# Designing an antibody Fv against ICEBs1 excisionase

The target is ICEBs1 excisionase from Erysipelotrichaceae: MEESIMLITVDEIMTLFGISRSSAYRIISDLNQSLKEKGYRTVQGKTSRKFFYENYYIHNTEVSHHVSV

The starting Fv, with heavy (HC) and light (LC) chains each numbered sequentially, is: VH: QVQLQQSGPRLVRPSQTLSLTCAISGDSVSKGLLEWSWIRQSPSRGLEWLGRTRYAVRWLNDYAVSVKSRITVNPDTSRNQFTLQLNSVTPEDTALYYCARDSLYLSPSAPDYWGQGTLVTVSS VL: QSALTQPASVSGSPGQSITISCTGTSSDGGLYDEFSWYQQHPDKAPKVLLYDTNKRPSGVSSRFSGSKSGNTASLTISGLQAEDQADYHCSSDAKNFSLVFGGGTKLTVL

The predicted pose of the binder on its target:
């Protein structure tokens, strides 16, 4: 229960970006490598939900903030 | 429309550095979920992936073991391009060189847009 | 030797179906989780036909289909047409985020 709140899974990333499992694992691998370099422990196949949204999601979506009419 | 336009010399002498540039239109080199590769093709080895640059939480590079000691791939965000540098070339580096885009919207290892190709000859 | 093994050539007649195989070996560092396929006409860059083993990008005919079993992937082209005459390449992920390609298969339409 608490783990699912703190971690984001491969399936969630697949759904959020509409991407394949292999692509989602690439993202998780990159995020976890960055977290390990910062001294955090990581779990295979999952990554920090906070780190993902703050550092990956907001910087890598094309239309995350505005829709002009 | 995404287009990759290559430029660079077509003749390089042995021991020199091979340098190629790939200019991107219709996308951004720093755009998330995209990765930018160099691939070469020769009759003896077929298609051979050389390396890539990509932006995740920082700029990252992946290089093929066969060229890892000699290769550099760099992004240039101000010109919206990326480059290949291959040091200490030999005649075995003679090949048709392509730049290519990988999209994580498809697959991290299925380049979907390719440049026009540059035939580079390495000879004295 | 290429990392993935493909037959050097295959042939078929218009209207037939043909299959091209792509087999990985343990020594090439490949992961073989998913495969991709590319079509290359003379003097042109390769064009992706399939990714993730069996998925088609937009604009690729449903005549192209893919499957895998173990370390072997297959590309099937149904309803063979003259314009399908080309070189066909496979690829798969390898360790350290590398990409490995097969040696290529020349398809002749007779």
């Amino acid at each position: 229960m608490e783990e699912s709140i703190m971690l984001i899974t491969v399936d969630e990333i697949m759904t959020l970006f509409g991407i394949s499992r292999s692509s989602a694992y690439r993202i998780i691998s990159d995020l976890n490598q960055s977290l390990k370099e910062k001294g955090y422990r990581t779990v295979q196949g999952k990554t920090s939900r906070k780190f993902f949204y703050e550092n990956y999601y907001i910087h890598n979506t094309e239309v995350s903030h505005h829709v002009s009419v | 429309q995404v287009q990759l336009q290559q430029s660079g010399p077509r003749l390089v002498r042995p021991s020199q550095t091979l340098s190629l540039t790939c200019a991107i239109s219709g996308d951004s080199v720093s755009k998330g979920l995209l990765e930018w590769s160099w691939i070469r093709q020769s009759p003896s080895r077929g298609l051979e992936w050389l390396g890539r640059t990509r932006y995740a939480v920082r700029w990252l590079n992946d290089y093929a073991v066969s060229v890892k000691s000699r290769i550099t791939v760099n992004p240039d965000t101000s010109r919206n391009q990326f480059t290949l540098q291959l040091n200490s070339v030999t005649p075995e580096d003679t090949a048709l060189y392509y730049c290519a885009r990988d999209s994580l919207y498809l697959s991290p290892s299925a380049p979907d847009y390719w440049g026009q190709g540059t035939l580079v000859t390495v000879s004295s | 030797q290429s990392a993935l093994t493909q037959p050097a050539s295959v042939s078929g007649s218009p209207g037939q179906s043909i299959t091209i195989s792509c087999t990985g070996t343990s020594s090439d560092g490949g992961l073989y989780d998913e495969f991709s396929w590319y079509q290359q006409h003379p003097d042109k860059a390769p064009k992706v036909l399939l990714y993730d083993t069996n998925k088609r990008p937009s604009g690729v005919s449903s005549r192209f289909s893919g499957s895998k079993s173990g370390n072997t992937a297959s590309l099937t082209i149904s309803g063979l047409q003259a314009e399908d005459q080309a070189d066909y390449h496979c690829s798969s992920d390898a360790k350290n985020f590398s990409l490995v390609f097969g040696g290529g298969t020349k398809l002749t339409v007779l």

Every structure and effect here is computed rather than measured, with effects judged by comparing how the predicted interfaces score.

## The loops facing target S20 to D30

The first variant, HC K31R + HC P108A + LC G30D + LC N96F, is a poorer predicted binder than the starting design, which remains our template (the best design so far). Of the four original residues, only HC P108 has steady contacts, lying against target S22, S23 and R26. Alanine may cover that patch less well, but the variant cannot be placed reliably on the target.

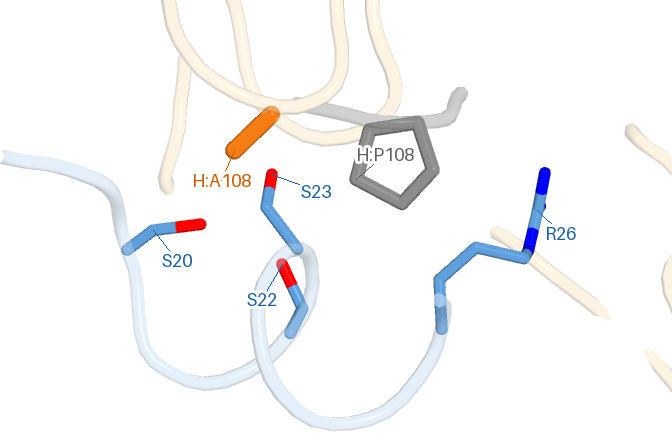
HC P108A overlaid on the template pose near target S20, S22, S23 and R26, with the old side chain gray, the new one orange and target residues blue. Each close-up shows one of several predicted models, with close polar atoms joined by dashes; the text counts only contacts that most of the models share.

With HC R52H + HC S107D, predicted affinity is lower. In the template, HC R52 sits near the equally positive target R26, and HC S107 grazes target S23. Histidine should ease the repulsion, but no dependable structure emerges to show why the pair loses.

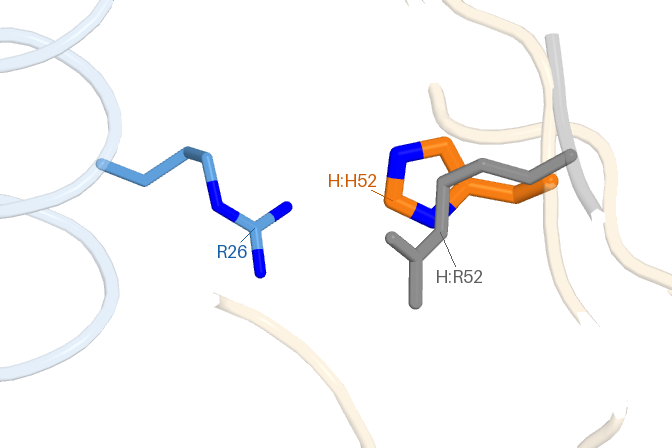
HC R52H beside target R26.

HC L60Q + HC L104W weakens predicted binding. HC L60 rests on target D30, while HC L104 fits against target S23, R26 and I27 and makes a backbone hydrogen bond to S23. Tryptophan may be too bulky there, although the new arrangement is uncertain and the glutamine could also contribute.

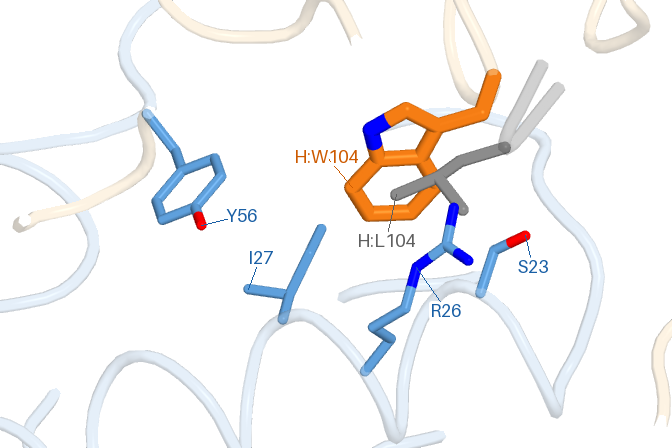
HC L104W among target S23, R26, I27 and Y56.

For HC L106I + LC D52E, the predicted effect is strongly negative. HC L106 only brushes target S20, and LC D52 is just within reach of target S20 and S22. These marginal contacts do not explain such a loss from two conservative mutations, and the variant has no trustworthy pose.

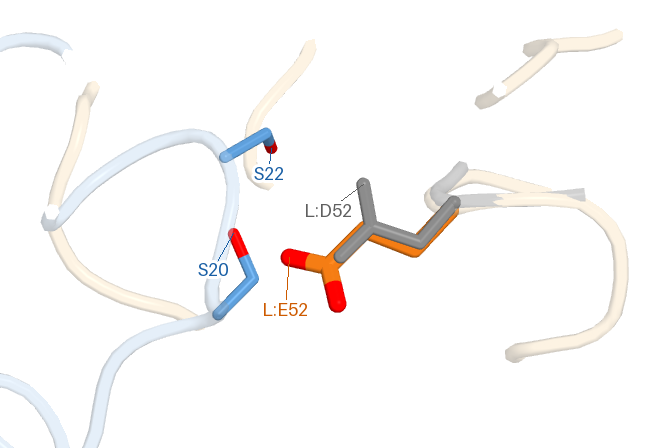
LC D52E overlaid on the template pose near target S20 and S22.

HC G32L + HC E35D + HC R54Y + HC P108L is a better predicted binder and becomes the template. HC D35 keeps the salt bridge to target R26, and the shorter acid no longer sits close to target D30. HC Y54 gives up a salt bridge to D30 but removes a positive charge beside R26, lying against both and hydrogen bonding to D30. HC L108 covers target S22 and R26, while HC L32 loses the glycine's backbone hydrogen bond to target N60.

The pose also shifts: LC E34 gains a hydrogen bond to target S22, HC L33 leaves target I27, and HC A56 loosens from D30. Reduced charge repulsion is a plausible reason for the gain, but no single mutation can take the credit.

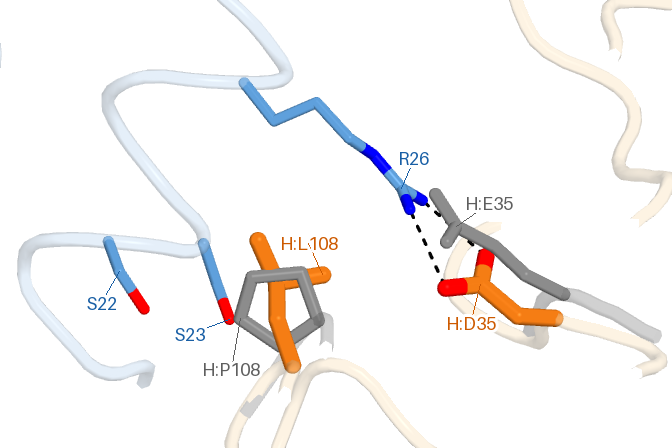
HC P108L and HC E35D with target S22, S23 and R26.

## CDR-H3 and the neighboring light chain

HC Y105G + HC L108I is inferior to the new template by the score. HC Y105 lies against target H65, whereas glycine only skims target F17, G18 and I19. HC I108 loses the leucine's hold on target S22 and R26, perhaps because it branches closer to the backbone. As the binder shifts, LC E34 loses its hydrogen bond to S22. New bonds from LC D33 to the target R21 backbone and from LC D93 to S22 apparently do not compensate.

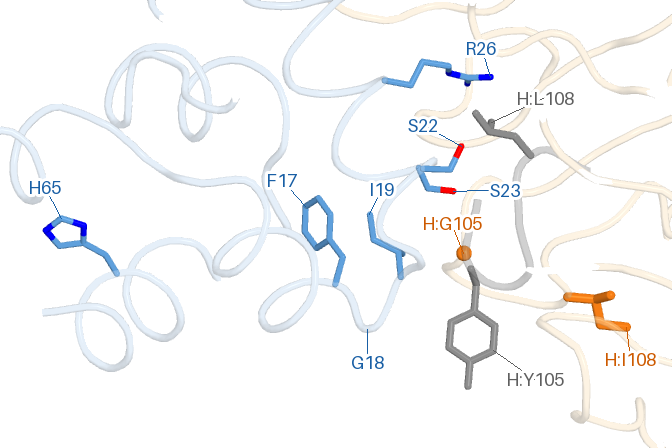
HC Y105G and HC L108I with target F17, G18, I19, S22, R26 and H65.

Predicted binding is much weaker for HC A56Q + HC R58Y + HC L104Y + LC E34S. HC A56 has little contact to lose, but HC R58 forms a salt bridge with target E37, HC L104 nestles against target S23, R26 and I27, and LC E34 hydrogen bonds to target S22. Disturbing all three sites probably costs too much, though the resulting complex is too uncertain to inspect.

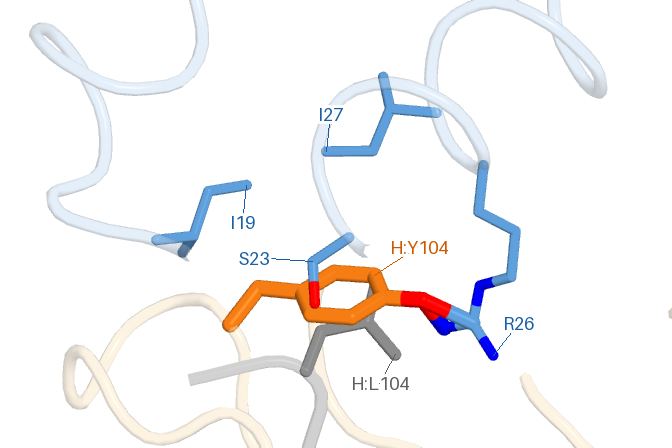
HC L104Y near target I19, S23, R26 and I27.

HC P111F + LC T53V leaves predicted affinity about the same, so the template stays. Neither position steadily touches the target before or after. Elsewhere, HC L33 regains target I27, HC A56 settles on target D30 and LC E34 bonds to the target R21 backbone, while HC Y105 leaves target H65. Contacts can rearrange without a net benefit.

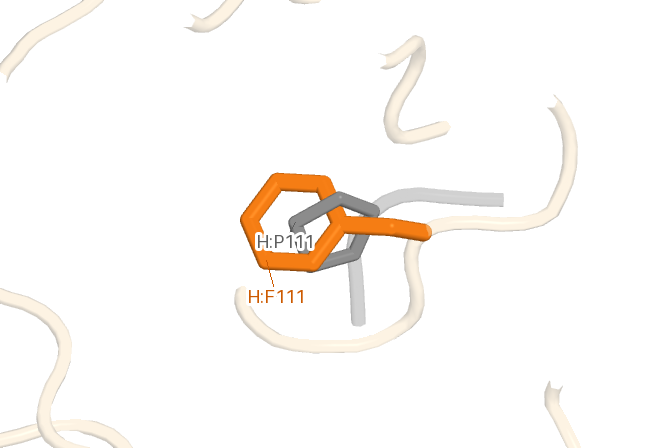
HC P111F, with no target residue close enough to draw.

## Around target R26 and the hydrophobic surface

HC Y54L + LC F97Y makes a far poorer predicted binder. Both original rings lie against target R26, with LC F97 also meeting target Y25 and S29. Leucine cannot supply the hydrogen bond from HC Y54 to target D30, and tyrosine at LC 97 adds a hydroxyl that needs room and a partner. Either could matter, as the variant's placement is unresolved.

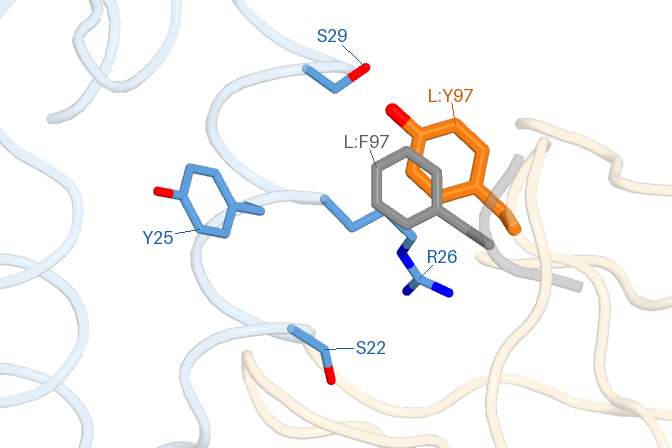
LC F97Y overlaid on the template pose with target S22, Y25, R26 and S29.

With HC L33G + HC V57G + HC L108P + LC E34L, predicted affinity is much lower. HC L33 normally meets target F17, Y56 and V67, and HC V57 meets target L31, S34, F51 and N55. Glycines remove that nonpolar bulk and may loosen the loops. The other mutations restore proline beside target R26 and remove a hydrogen-bonding side chain at target S22. No reliable pose helps to separate these effects.

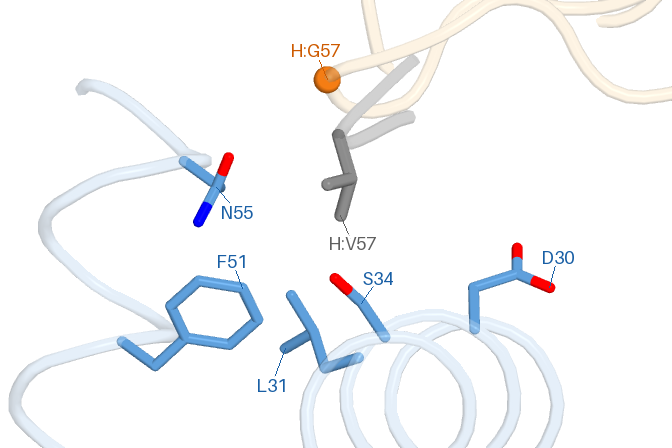
HC V57G overlaid on the template pose among target D30, L31, S34, F51 and N55.

The predicted effect of HC K31Y + HC D35M is strongly negative. HC K31 only grazes target V67, but HC D35 forms a salt bridge with target R26 that neutral methionine cannot make. Losing that bridge is the likelier cause, though the new contacts cannot be established.

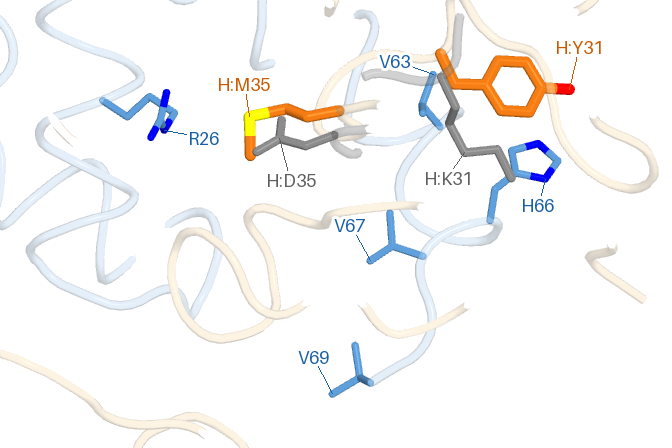
HC K31Y and HC D35M with target R26, V63, H66, V67 and V69.

## The light-chain loops and the patch at target I27

LC G29V + LC S98L strengthens predicted binding, and both mutations join the template. Neither position makes steady contact with the target in either form, yet HC L33 regains its packing against target I27. The larger side chains may influence loop shape and act indirectly, but their own contacts offer no explanation.

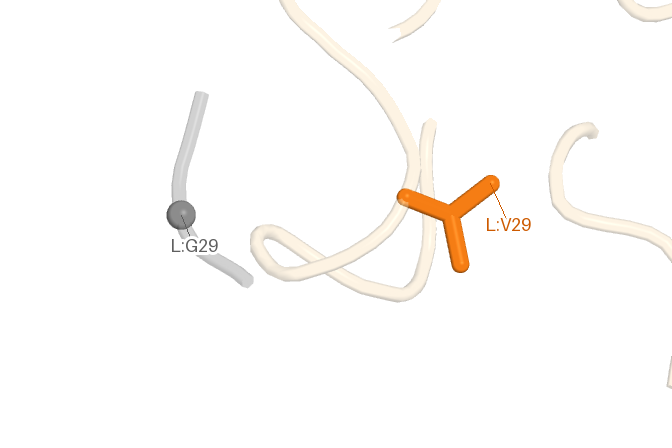
LC G29V, with the old binder overlaid on the new pose and no target residue close enough to draw.

HC L33M + HC R52I + HC L108D + LC F97Q is far inferior by the score. HC M33 retains target F17, I27 and Y56 and adds I19, while HC I52 removes a positive charge near target R26. However, HC D108 loses target S22, S23 and R26, LC Q97 loses target Y25, R26 and S29, and HC L104 comes away from R26 and I27. This suggests that R26 needs nonpolar cover, for which even an acid at HC 108 is no substitute.

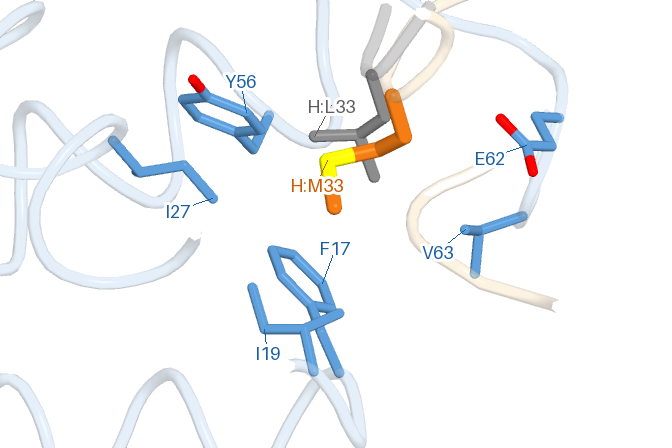
HC L33M near target F17, I19, I27 and Y56.

For HC A56P + LC D93K, predicted affinity is far lower. Proline sits against target Y56, which alanine only brushes, and LC K93 hydrogen bonds to target S22 as the aspartate does. Elsewhere, HC S109 gains hydrogen bonds to target S20 and S23, but HC L33 loses target I27 and HC L104 loses target R26 and I27. The lost packing seems to outweigh the added polar contacts.

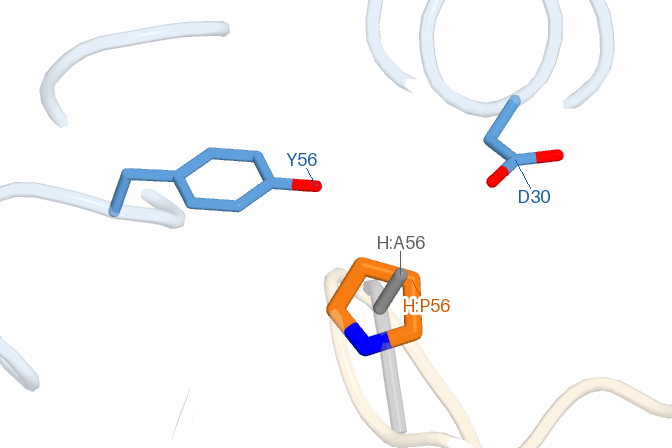
HC A56P with target D30 and Y56.

## Side chains along target S22 to D30

HC R52S + HC Y54W + HC L60I + HC L108I gives much weaker predicted binding. Serine removes a like charge near target R26, but the other mutations reshape residues fitted against target S22, S23, R26 and D30, and tryptophan lacks the tyrosine's hydroxyl. Poorer fit is a reasonable guess, with no credible pose to confirm it.

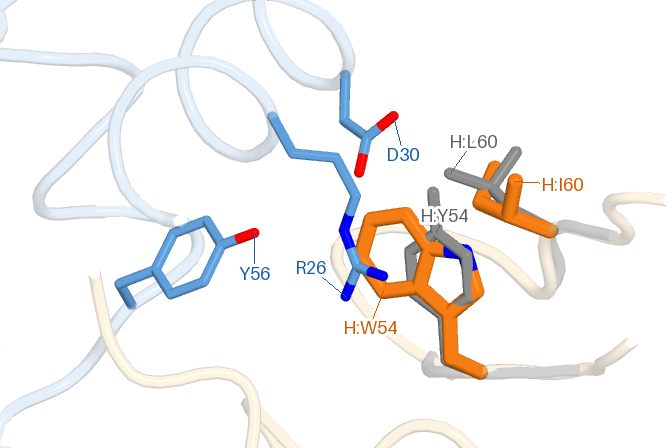
HC Y54W and HC L60I overlaid on the template pose with target R26, D30 and Y56.

HC L104I + LC E34L is a much poorer predicted binder. Isoleucine changes the branching of a side chain fitted to target S23, R26 and I27, while leucine lacks the carboxylate with which LC E34 can hydrogen bond to target S20 and S22. The binding geometry is uncertain, and either mutation may be responsible.

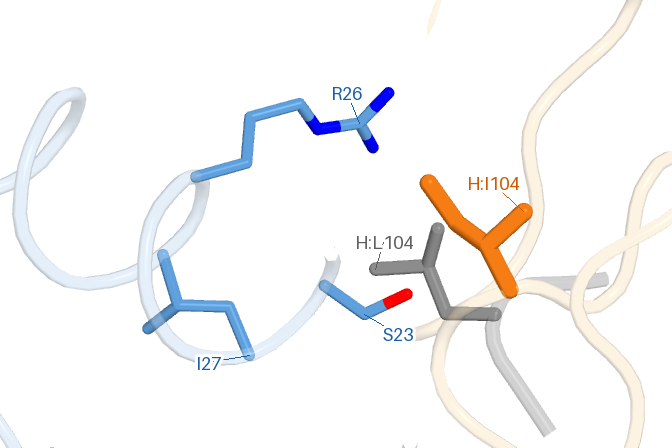
HC L104I beside target S23, R26 and I27.

## What the target wants from a binder

The best design overall carries HC G32L + HC E35D + HC R54Y + HC P108L + LC G29V + LC S98L. It is a far better predicted binder than the starting design, and its interface is modelled with moderate confidence.

Its sequence is: VH: QVQLQQSGPRLVRPSQTLSLTCAISGDSVSKLLLDWSWIRQSPSRGLEWLGRTYYAVRWLNDYAVSVKSRITVNPDTSRNQFTLQLNSVTPEDTALYYCARDSLYLSLSAPDYWGQGTLVTVSS VL: QSALTQPASVSGSPGQSITISCTGTSSDVGLYDEFSWYQQHPDKAPKVLLYDTNKRPSGVSSRFSGSKSGNTASLTISGLQAEDQADYHCSSDAKNFLLVFGGGTKLTVL

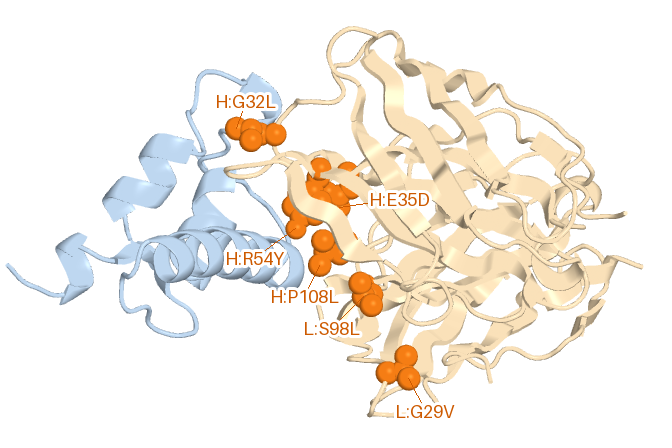
The final complex, with the target pale blue, the binder pale orange and side chains that differ from the start as orange spheres.

The predictions favor an interface built around target R26. A short acid at HC 35 pairs with its charge, while leucines at HC 104 and HC 108 and phenylalanine at LC 97 pack around it. Tyrosine at HC 54 spans R26 and target D30, which HC L60 also covers.

Nearby, they favor nonpolar side chains at HC 33, against target F17, I27 and Y56, and at HC 57, against target F51. Polar partners complete the surface: LC E34 bonds to target S20 and S22, LC D93 also bonds to S22, and HC R58 and HC K31 pair with target E37 and E62, respectively.

The predictions disfavor cutting packing residues down to glycine, making the cover over R26 polar, removing the acids at HC 35 or LC 34, and trading packing at I27 for hydrogen bonds. Even leucine-to-isoleucine swaps appear only in poorer predicted binders, as does every replacement of HC R52, despite its charge. Because each variant combines mutations, these preferences remain inferences about the individual positions.